Mutating a nanobody against a Cellulomonas FeoA protein

The target, a FeoA family protein from Cellulomonas: MDLSSVPTGAFARVLSVDLDEGPRVRLRELGVRPGGELRVTQRGAFGGLVVGVGADRFAVDASTAASIRVAPVVGPAAPAAGPTSPTGSPGGTP

The starting nanobody (VHH), 125 residues long: QVQLVESGGGSVQAGGSLRLSCAASGYTSSIHAMGWFRQAPGKEREGVAALHIRRGTTYYADSVKGRFTVSLDNAKNTVYLQMNSLKPEDTALYYCAAVADPFFPSMVEEFIDYWGQGTQVTVSA

This is the structural model for those sequences.
């Protein structure tokens, strides 16, 4: 599926970024790369999306969103919400 | 710095036509998308039409498809909105908007870099 098909509020894992080098490198700098995880936080005018990667939020146009292949990620982004971990401390830090 | 100046607003009867213009000045080589938003009294501002400058791709709100056309005169740094078959629900303050992102310029309202002051369009029954 592509990023435009990800429901608002949902996470997705990036499979490929099928764009020219300039936009592709810029997206990689923002954390959008194969294996990376992102969240669609808002939809805007004309099929534009607001995307969250870590602490960053940025917008992409519909054409860019259609060129980013993703797989859906099941469940919320807060798997560490549990009160304890098996080791007695939080797992990996962000 | 980019400044956007709208013109062409006015009053027309339903079924009529208007053409809005938005002239960009200043560091206009930095602009990669332009478009139009509108706000009717008591309503949220909404996107109307947009154009990606390099790709030439156009976008329209569903409510205006087939009636409105966005176009660019690159030599004049001016974007136009041709509005045909106007309806009373098209009455609004129309804003020109521009985005300076060179990679994936998006007309998502909170990420727009430059706004015009708006031009009023009034469509009477």
């Amino acid at each position: 599926m592509d990023l435009s098909s990800v429901p608002t509020g949902a996470f997705a894992r990036v499979l490929s970024v099928d764009l020219d080098e300039g936009p592709r490198v810029r997206l990689r700098e923002l954390g959008v790369r194969p294996g990376g995880e992102l969240r669609v936080t808002q939809r805007g005018a004309f099929g534009g999306l607001v995307v969250g990667v870590g602490a960053d939020r940025f917008a992409v146009d519909a054409s860019t969103a259609a060129s980013i292949r993703v797989a859906p990620v099941v469940g919320p982004a807060a798997p560490a919400a549990g009160p304890t971990s098996p080791t007695g401390s939080p797992g990996g830090t962000p | 710095q980019v400044q956007l100046v709208e013109s062409g607003g006015g009053s027309v009867q339903a079924g009529g036509s208007l053409r809005l213009s938005c002239a960009a000045s200043g560091y206009t080589s930095s602009i990669h998308a332009m478009g139009w938003f509108r706000q009717a009294p008591g309503k949220e501002r909404e996107g109307v039409a947009a154009l990606h400058i390099r790709r030439g791709t156009t976008y329209y709100a569903d409510s205006v498809k087939g009636r409105f056309t966005v176009s660019l005169d690159n030599a004049k740094n001016t974007v136009y909105l041709q509005m045909n078959s106007l309806k009373p629900e098209d009455t609004a303050l129309y804003y020109c908007a521009a985005v300076a992102d060179p990679f994936f310029p998006s007309m998502v309202e909170e990420f727009i870099d430059y706004w015009g002051q708006g031009t009023q369009v009034t469509v009477s029954a």

Residues are numbered straight along each chain, not by an antibody numbering scheme. Every structure here is modelled, and every effect on binding is a computed judgment of the interface, not a measurement.

The site on the target has a helical side and a strand side. The helices supply G22, P23, R26, L27, L30, S63 and T64. The strands supply Q42, G44, A45, G48, L49, V50 and R57 through V60, with F46 and D61 in loops.

The starting nanobody reaches this surface mostly through CDR3. Its F103 and F104 lie against the helices, S106 sits along target A59 to D61, and V108, E110 and F111 face the strands. Target F46 is met by the nanobody's A50, Y59 and M107, while framework F37 rests on target A45 and R55 of CDR2 pairs with target D61. Each mutant is built on the best design so far, called the template, and compared with it.

1. P105A, in CDR3, makes predicted affinity much lower. The proline only grazes target D61 and the alanine does the same, so the contacts do not explain the drop. Proline restricts the backbone, and one possibility is that it holds the loop in a shape that presents the neighbouring F103 and F104 to the target.

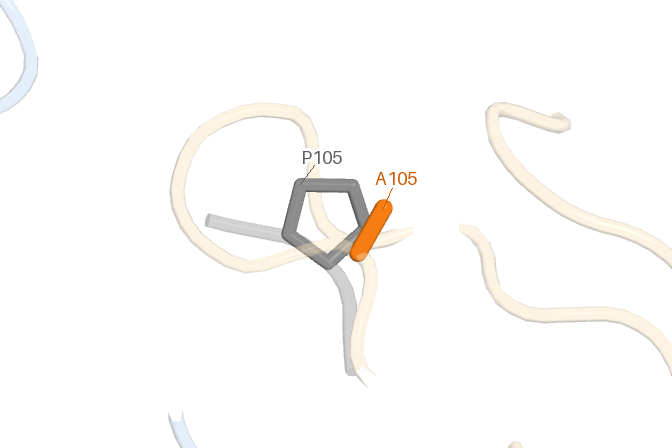
P105A, with the old side chain in gray and the new one in orange; target residues, blue in these close-ups, are too distant to appear here. Throughout, dashed lines are the polar contacts of just the one model drawn; some don't hold up in repeat predictions, and the text doesn't count them.

2. E110R reverses a charge in CDR3 and leaves predicted affinity about the same. The glutamate has a hydrogen bond to target Q42 and a salt bridge to target R57. Arginine keeps a bond to Q42 but cannot pair with another positive side chain. The salt bridge seems to be worth little, as is often true of charge pairs near solvent. The template keeps E110.

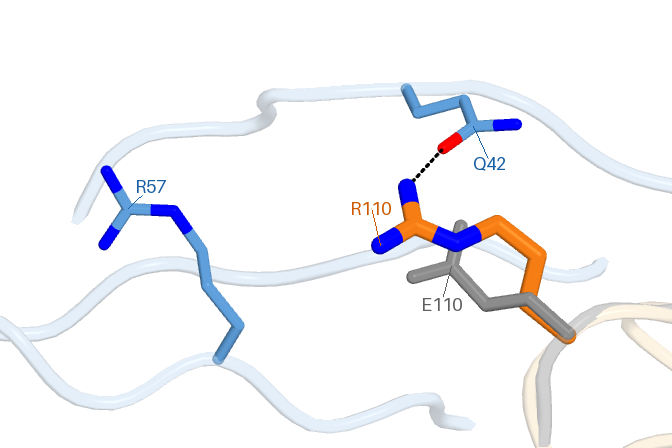
E110R beside target Q42 and R57.

3. With F103I/F111G, predicted affinity falls sharply. In the template, F103 covers target G22, P23 and R26, and F111 covers target V50, R57, F58 and A59. The mutant removes an aromatic ring from both sides of the site, and no reliable bound structure emerges. Either mutation, or both, could be responsible.

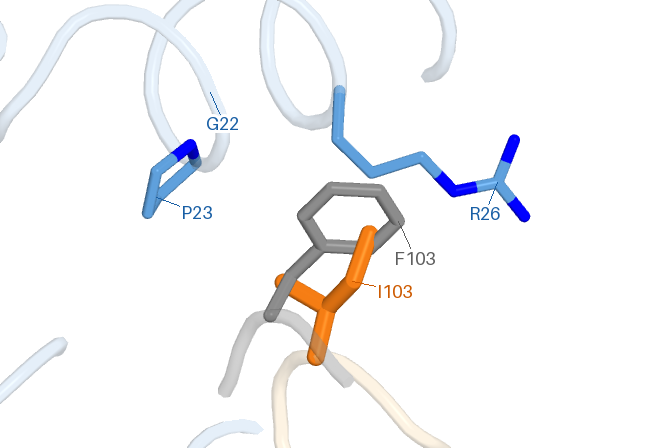
F103I with target G22, P23 and R26.

4. Y59S/F103S gives a much lower predicted affinity. In CDR2, the serine at 59 still touches target F46, as the tyrosine did. The serine at 103 reaches only target R26, giving up G22 and P23. A flat ring can lie closely over glycine and proline, and a short polar side chain cannot cover the same area. That points toward position 103, though the pair does not separate the two mutations.

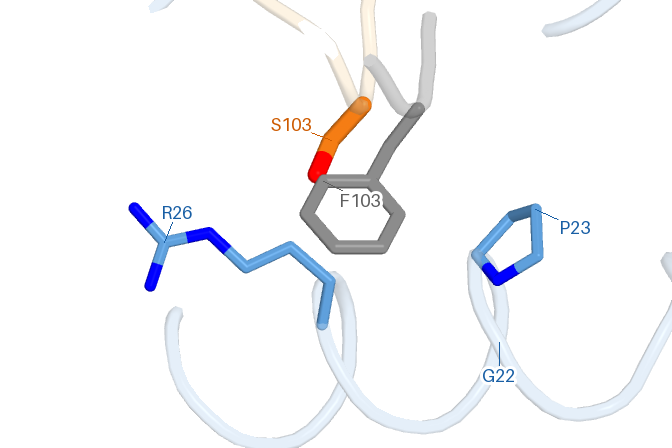
F103S next to target G22, P23 and R26.

5. Y59H makes no real difference to predicted affinity. Histidine sits against target F46 just as tyrosine does, so a smaller, more polar ring appears to serve equally well in this part of CDR2. The template stays as it is.

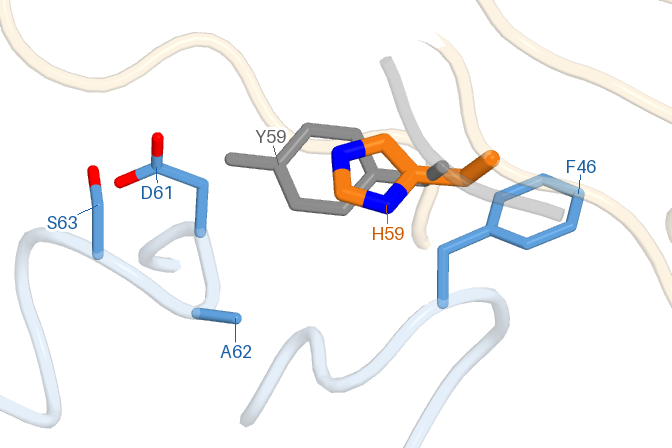
Y59H with target F46, D61, A62 and S63.

6. For F103E, predicted affinity is much lower. The glutamate stays against target R26 and forms a salt bridge with it, but the contacts with G22 and P23 go, and the nanobody's F104 loses touch with target L30. This mutation is made alone, so it shows that position 103 matters in its own right. A complementary charge apparently cannot replace a broad nonpolar face on this helix.

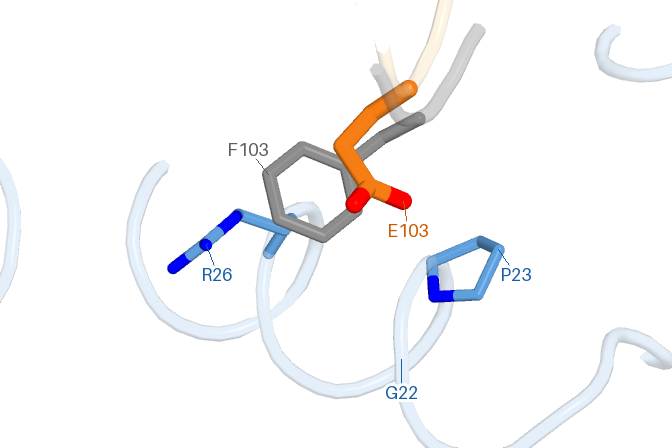
F103E and target G22, P23 and R26.

7. H52N/Y59M, both in CDR2, raises predicted affinity. Position 52 only brushes target D61, whether histidine or asparagine, and methionine at 59 takes over the tyrosine's contact with target F46. The nanobody's F104 even loses its contact with target L30, so the contacts offer no clear reason for the gain. A flexible, nonpolar methionine may settle better against the F46 ring, but neither mutation is tested alone. Both go into the template.

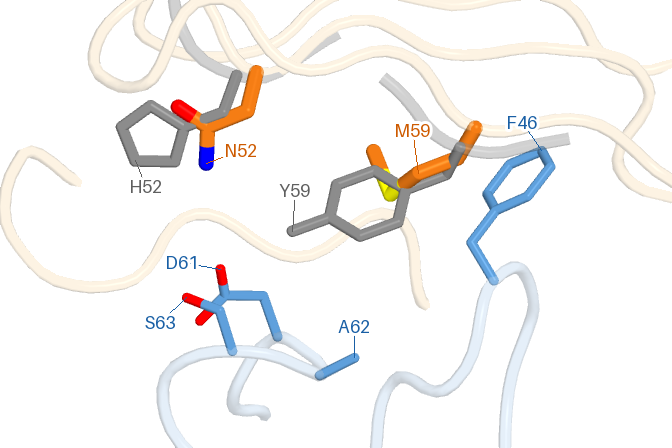
Y59M and H52N near target F46, D61, A62 and S63.

8. F104L/E110L brings predicted affinity down. F104 spans target R26, L27, V60 and T64, whereas leucine reaches only R26 and L27. Position 110 makes just a glancing contact with target Q42 before and after. Elsewhere, the nanobody's F37 picks up target F46, and its R55 loses the salt bridge to target D61. The likeliest reading is that leucine has suitable chemistry but is too small to bridge the whole patch, although E110L may contribute.

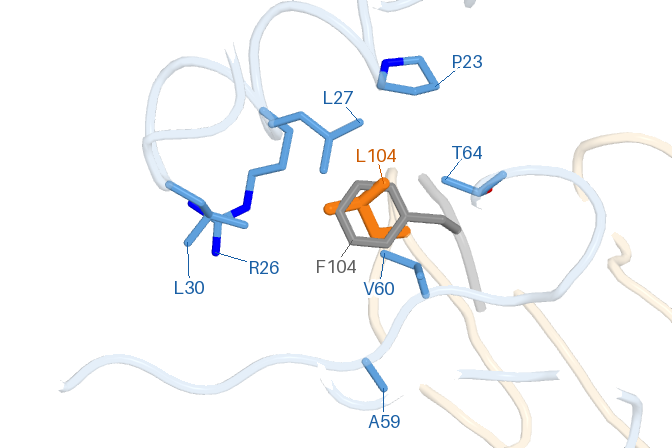
F104L among target P23, R26, L27, L30, A59, V60 and T64.

9. F103W/F111W enlarges two of the CDR3 rings, and predicted affinity is far lower. The mutant cannot be placed on the target with any certainty, so there are no new contacts to compare with those on the helix and strands. Tryptophan is aromatic too, which suggests that size and shape matter at one or both positions.

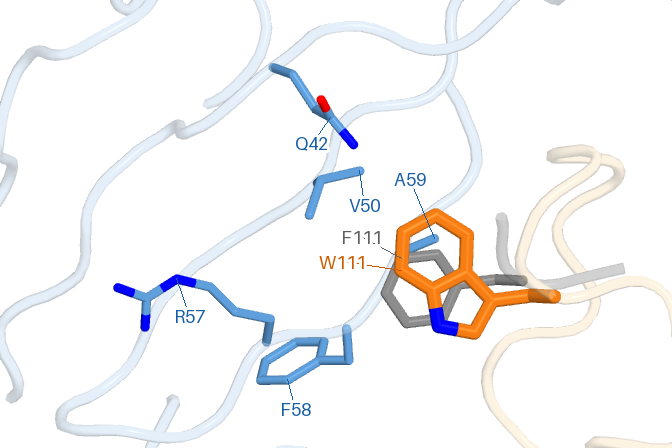
F111W against target Q42, V50, R57, F58 and A59.

10. S106A leads to a large drop in predicted affinity. The serine lies along target A59, V60 and D61, and in the starting design it also forms a hydrogen bond to the V60 backbone. Losing the hydroxyl could matter, but that bond is not evident in the current template, and the mutant yields no dependable structure to inspect. The cause remains uncertain.

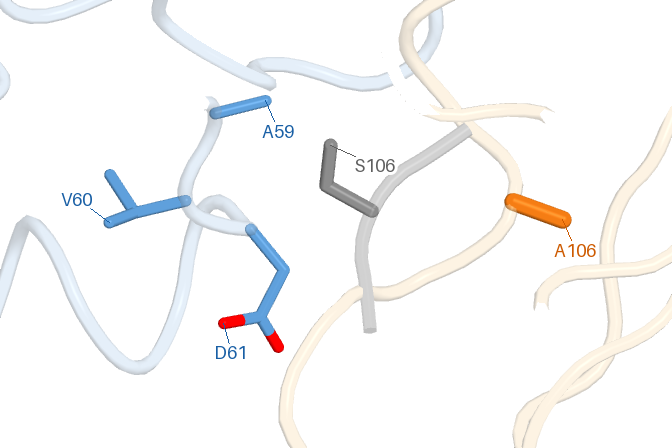
S106A with target A59, V60 and D61, the mutant overlaid on the template's pose.

11. With M107F, predicted affinity is higher. The methionine touches only target F46. Phenylalanine keeps that contact, and its backbone now makes a hydrogen bond to the backbone of target A45. Next door, the nanobody's V108 extends its packing to target L49 and V50. The ring plausibly fits well against F46 and seats this stretch of CDR3 closer to the strands. That appears to outweigh two losses, the salt bridge from R55 to target D61 and the contact from S106 to target A59. F107 joins the template.

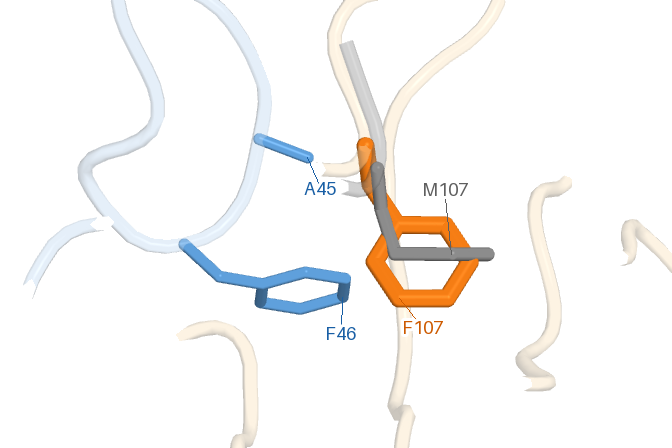
M107F beside target A45 and F46.

12. H32Y/S106A results in higher predicted affinity. Position 32, in CDR1, has no consistent contact with the target as either residue. The serine at 106 touches target V60 and D61, and alanine keeps both while regaining A59. Yet S106A alone was very costly in mutant 10. Since then F107 has arrived, and Y32 comes with it here. The reseated loop may suit a small nonpolar residue, or Y32 may support the loop indirectly, and the two explanations cannot be told apart. The template takes both mutations.

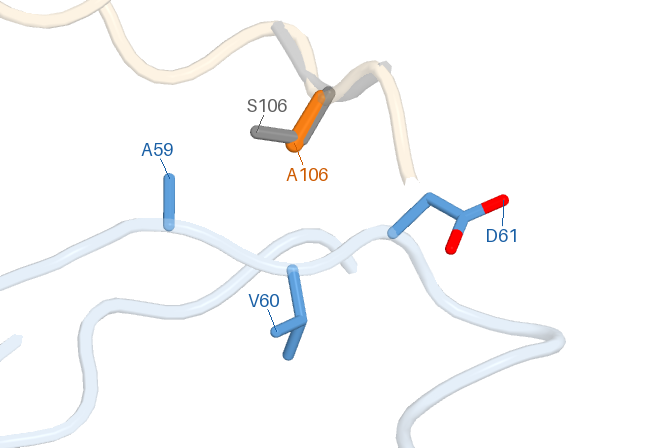
S106A with target A59, V60 and D61, the previous nanobody overlaid on the mutant's pose.

13. E109Q/F111G lowers predicted affinity by a wide margin. Neither glutamate nor glutamine at 109 holds a contact with the target. Glycine at 111 leaves only a faint touch on target A59, where the ring covered V50, R57, F58 and A59. The nanobody's E110 now meets target V50, but other contacts fall away: F37 with target A45, V108 with target L49, and the backbone bond from F107 to A45. The F111 ring probably steadies this whole side of the interface.

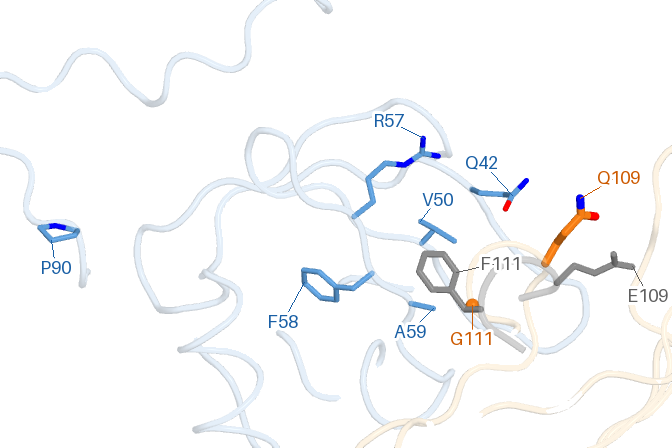
F111G and E109Q with target Q42, V50, R57, F58, A59 and P90.

14. For R55L/F104R, predicted affinity is far lower, and the mutant has no trustworthy binding pose. In the current template R55 only skims target S63, while F104 is nestled among target R26, L27, L30, V60 and T64. Arginine at 104 would put a positive charge into a largely nonpolar patch, next to the target's own R26. That is the more likely culprit, though the two mutations are not separated.

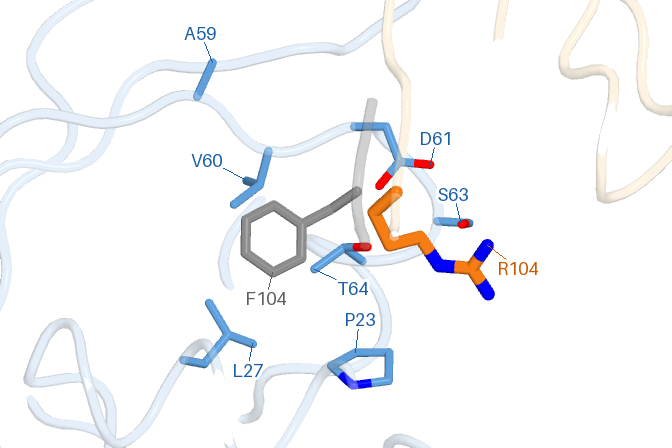
F104R with target P23, L27, A59, V60, D61, S63 and T64, the mutant overlaid on the template's pose.

15. A50N/P105W sends predicted affinity steeply down. The nanobody's A50 rests against target F46, and P105 has only a marginal contact with target D61. No convincing complex is found for the mutant. Asparagine could crowd the F46 ring with a polar group, and tryptophan adds bulk while removing the proline's restraint on the loop. The second idea fits mutant 1, but either could apply.

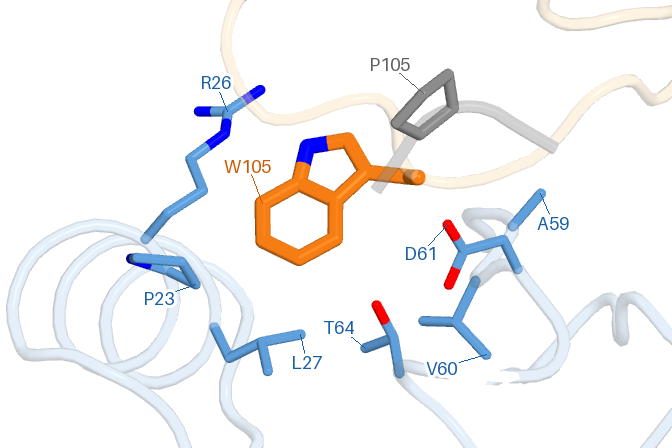
P105W near target P23, R26, L27, A59, V60, D61 and T64.

16. E110D/F111S has a much lower predicted affinity than the template. The shorter aspartate gives up the salt bridge to target R57 and instead lies against Q42, with a hydrogen bond involving the backbone. Serine at 111 hardly reaches target A59 and leaves the rest of the ring's patch uncovered. The effects spread, as the nanobody's F37 loses target A45 and its F103 loses target G22 and P23. Since position 110 tolerated a charge reversal earlier, the missing ring is the stronger suspect.

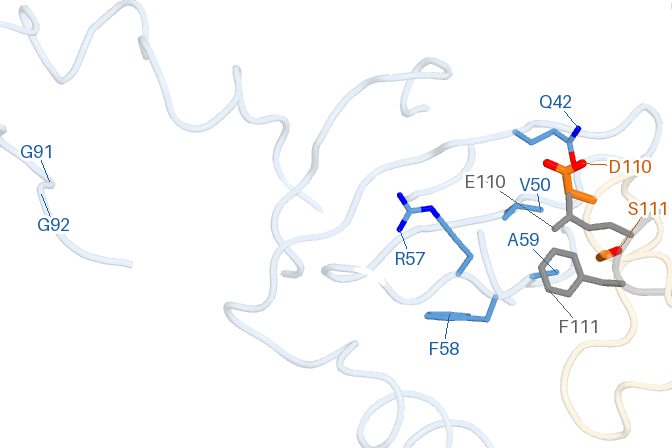
F111S and E110D with target Q42, V50, R57, F58, A59, G91 and G92.

17. F111S on its own makes predicted affinity much lower. With the ring gone from target V50, R57, F58 and A59, the nanobody no longer has a well-defined position on the target. This mutation is therefore enough to cause a large loss without E110D. The strand surface seems to need a broad hydrophobic side chain, which serine cannot provide.

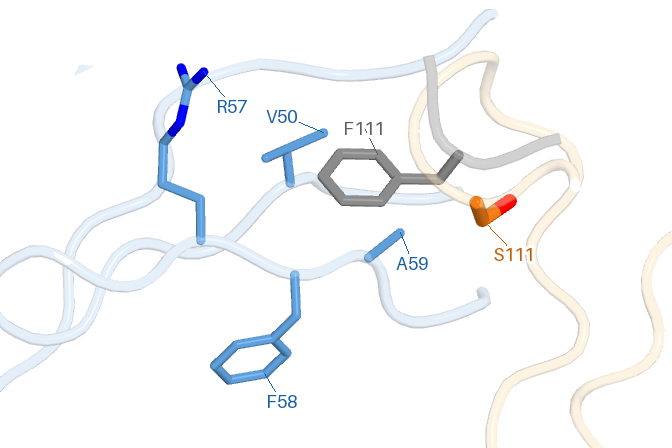
F111S facing target V50, R57, F58 and A59.

18. With F103L/F104V, predicted affinity drops a long way. Leucine at 103 keeps target R26 but misses G22 and P23. Valine at 104 touches target V60 and D61, abandoning R26, L27, L30 and T64. The salt bridge from the nanobody's R55 to target D61 returns, without making up the difference. Both new side chains are hydrophobic, so that property alone does not seem sufficient on the helices.

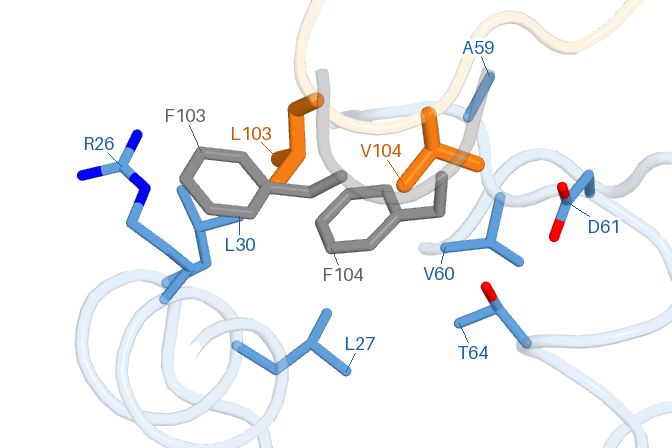
F104V and F103L with target R26, L27, L30, A59, V60, D61 and T64.

19. F104V alone also gives a far lower predicted affinity. With F103 in place, the valine contacts target L27, V60 and T64 but falls short of R26 and L30. Leucine in mutant 8 likewise covered only part of this patch. Phenylalanine appears to be favored because it is long and wide enough to touch both helices and the strand between them.

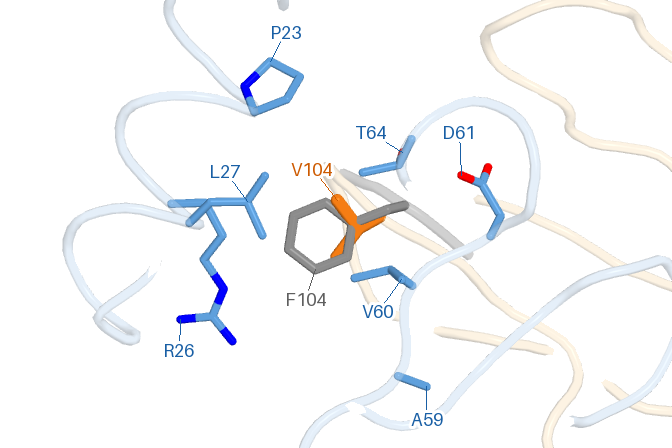
F104V among target P23, R26, L27, A59, V60, D61 and T64.

The best design overall is mutant 12, which carries H32Y/H52N/Y59M/S106A/M107F relative to the start. Its predicted affinity is much higher than the starting nanobody's, and its interface is modelled with confidence.

Its sequence: QVQLVESGGGSVQAGGSLRLSCAASGYTSSIYAMGWFRQAPGKEREGVAALNIRRGTTMYADSVKGRFTVSLDNAKNTVYLQMNSLKPEDTALYYCAAVADPFFPAFVEEFIDYWGQGTQVTVSA

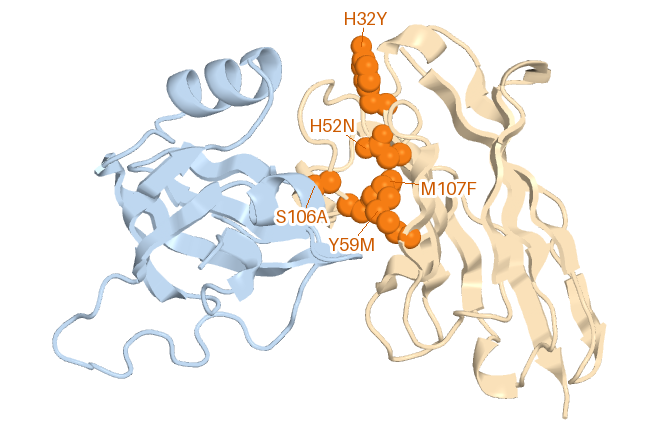
The whole final complex, with the target in pale blue, the nanobody in pale orange and the side chains that differ from the start as orange spheres.

So what does this target want from a binder? The predictions favor a CDR3 that lays phenylalanine rings across both sides of the site. F103 covers target G22, P23 and R26, F104 fills the patch formed by R26, L27, L30, V60 and T64, and F111 lies over V50, R57, F58 and A59. Each of these positions suffers a large predicted loss from a single mutation. F107 adds a ring against target F46 and a backbone bond to A45, with V108 packed on the strands beside it.

Around those rings, the predictions favor proline at 105, possibly for loop shape, and a nonpolar setting for target F46 that includes the nanobody's A50 and M59. Position 59 also accepts tyrosine or histidine, and M59 is favored only as tested, together with N52. Alanine at 106 is favored only in the company of F107 and Y32, so it should not be assumed to carry over to another design.

The main things to avoid are small, polar or charged replacements for the rings at 103, 104 and 111. Smaller aliphatic residues at 103 and 104 also fare poorly in the combinations tried, as does tryptophan at 103 and 111 together. Salt bridges seem secondary: the one to target R57 can go with little predicted effect, the one to D61 is absent from the best design, and a new one to R26 does not make up for a lost ring.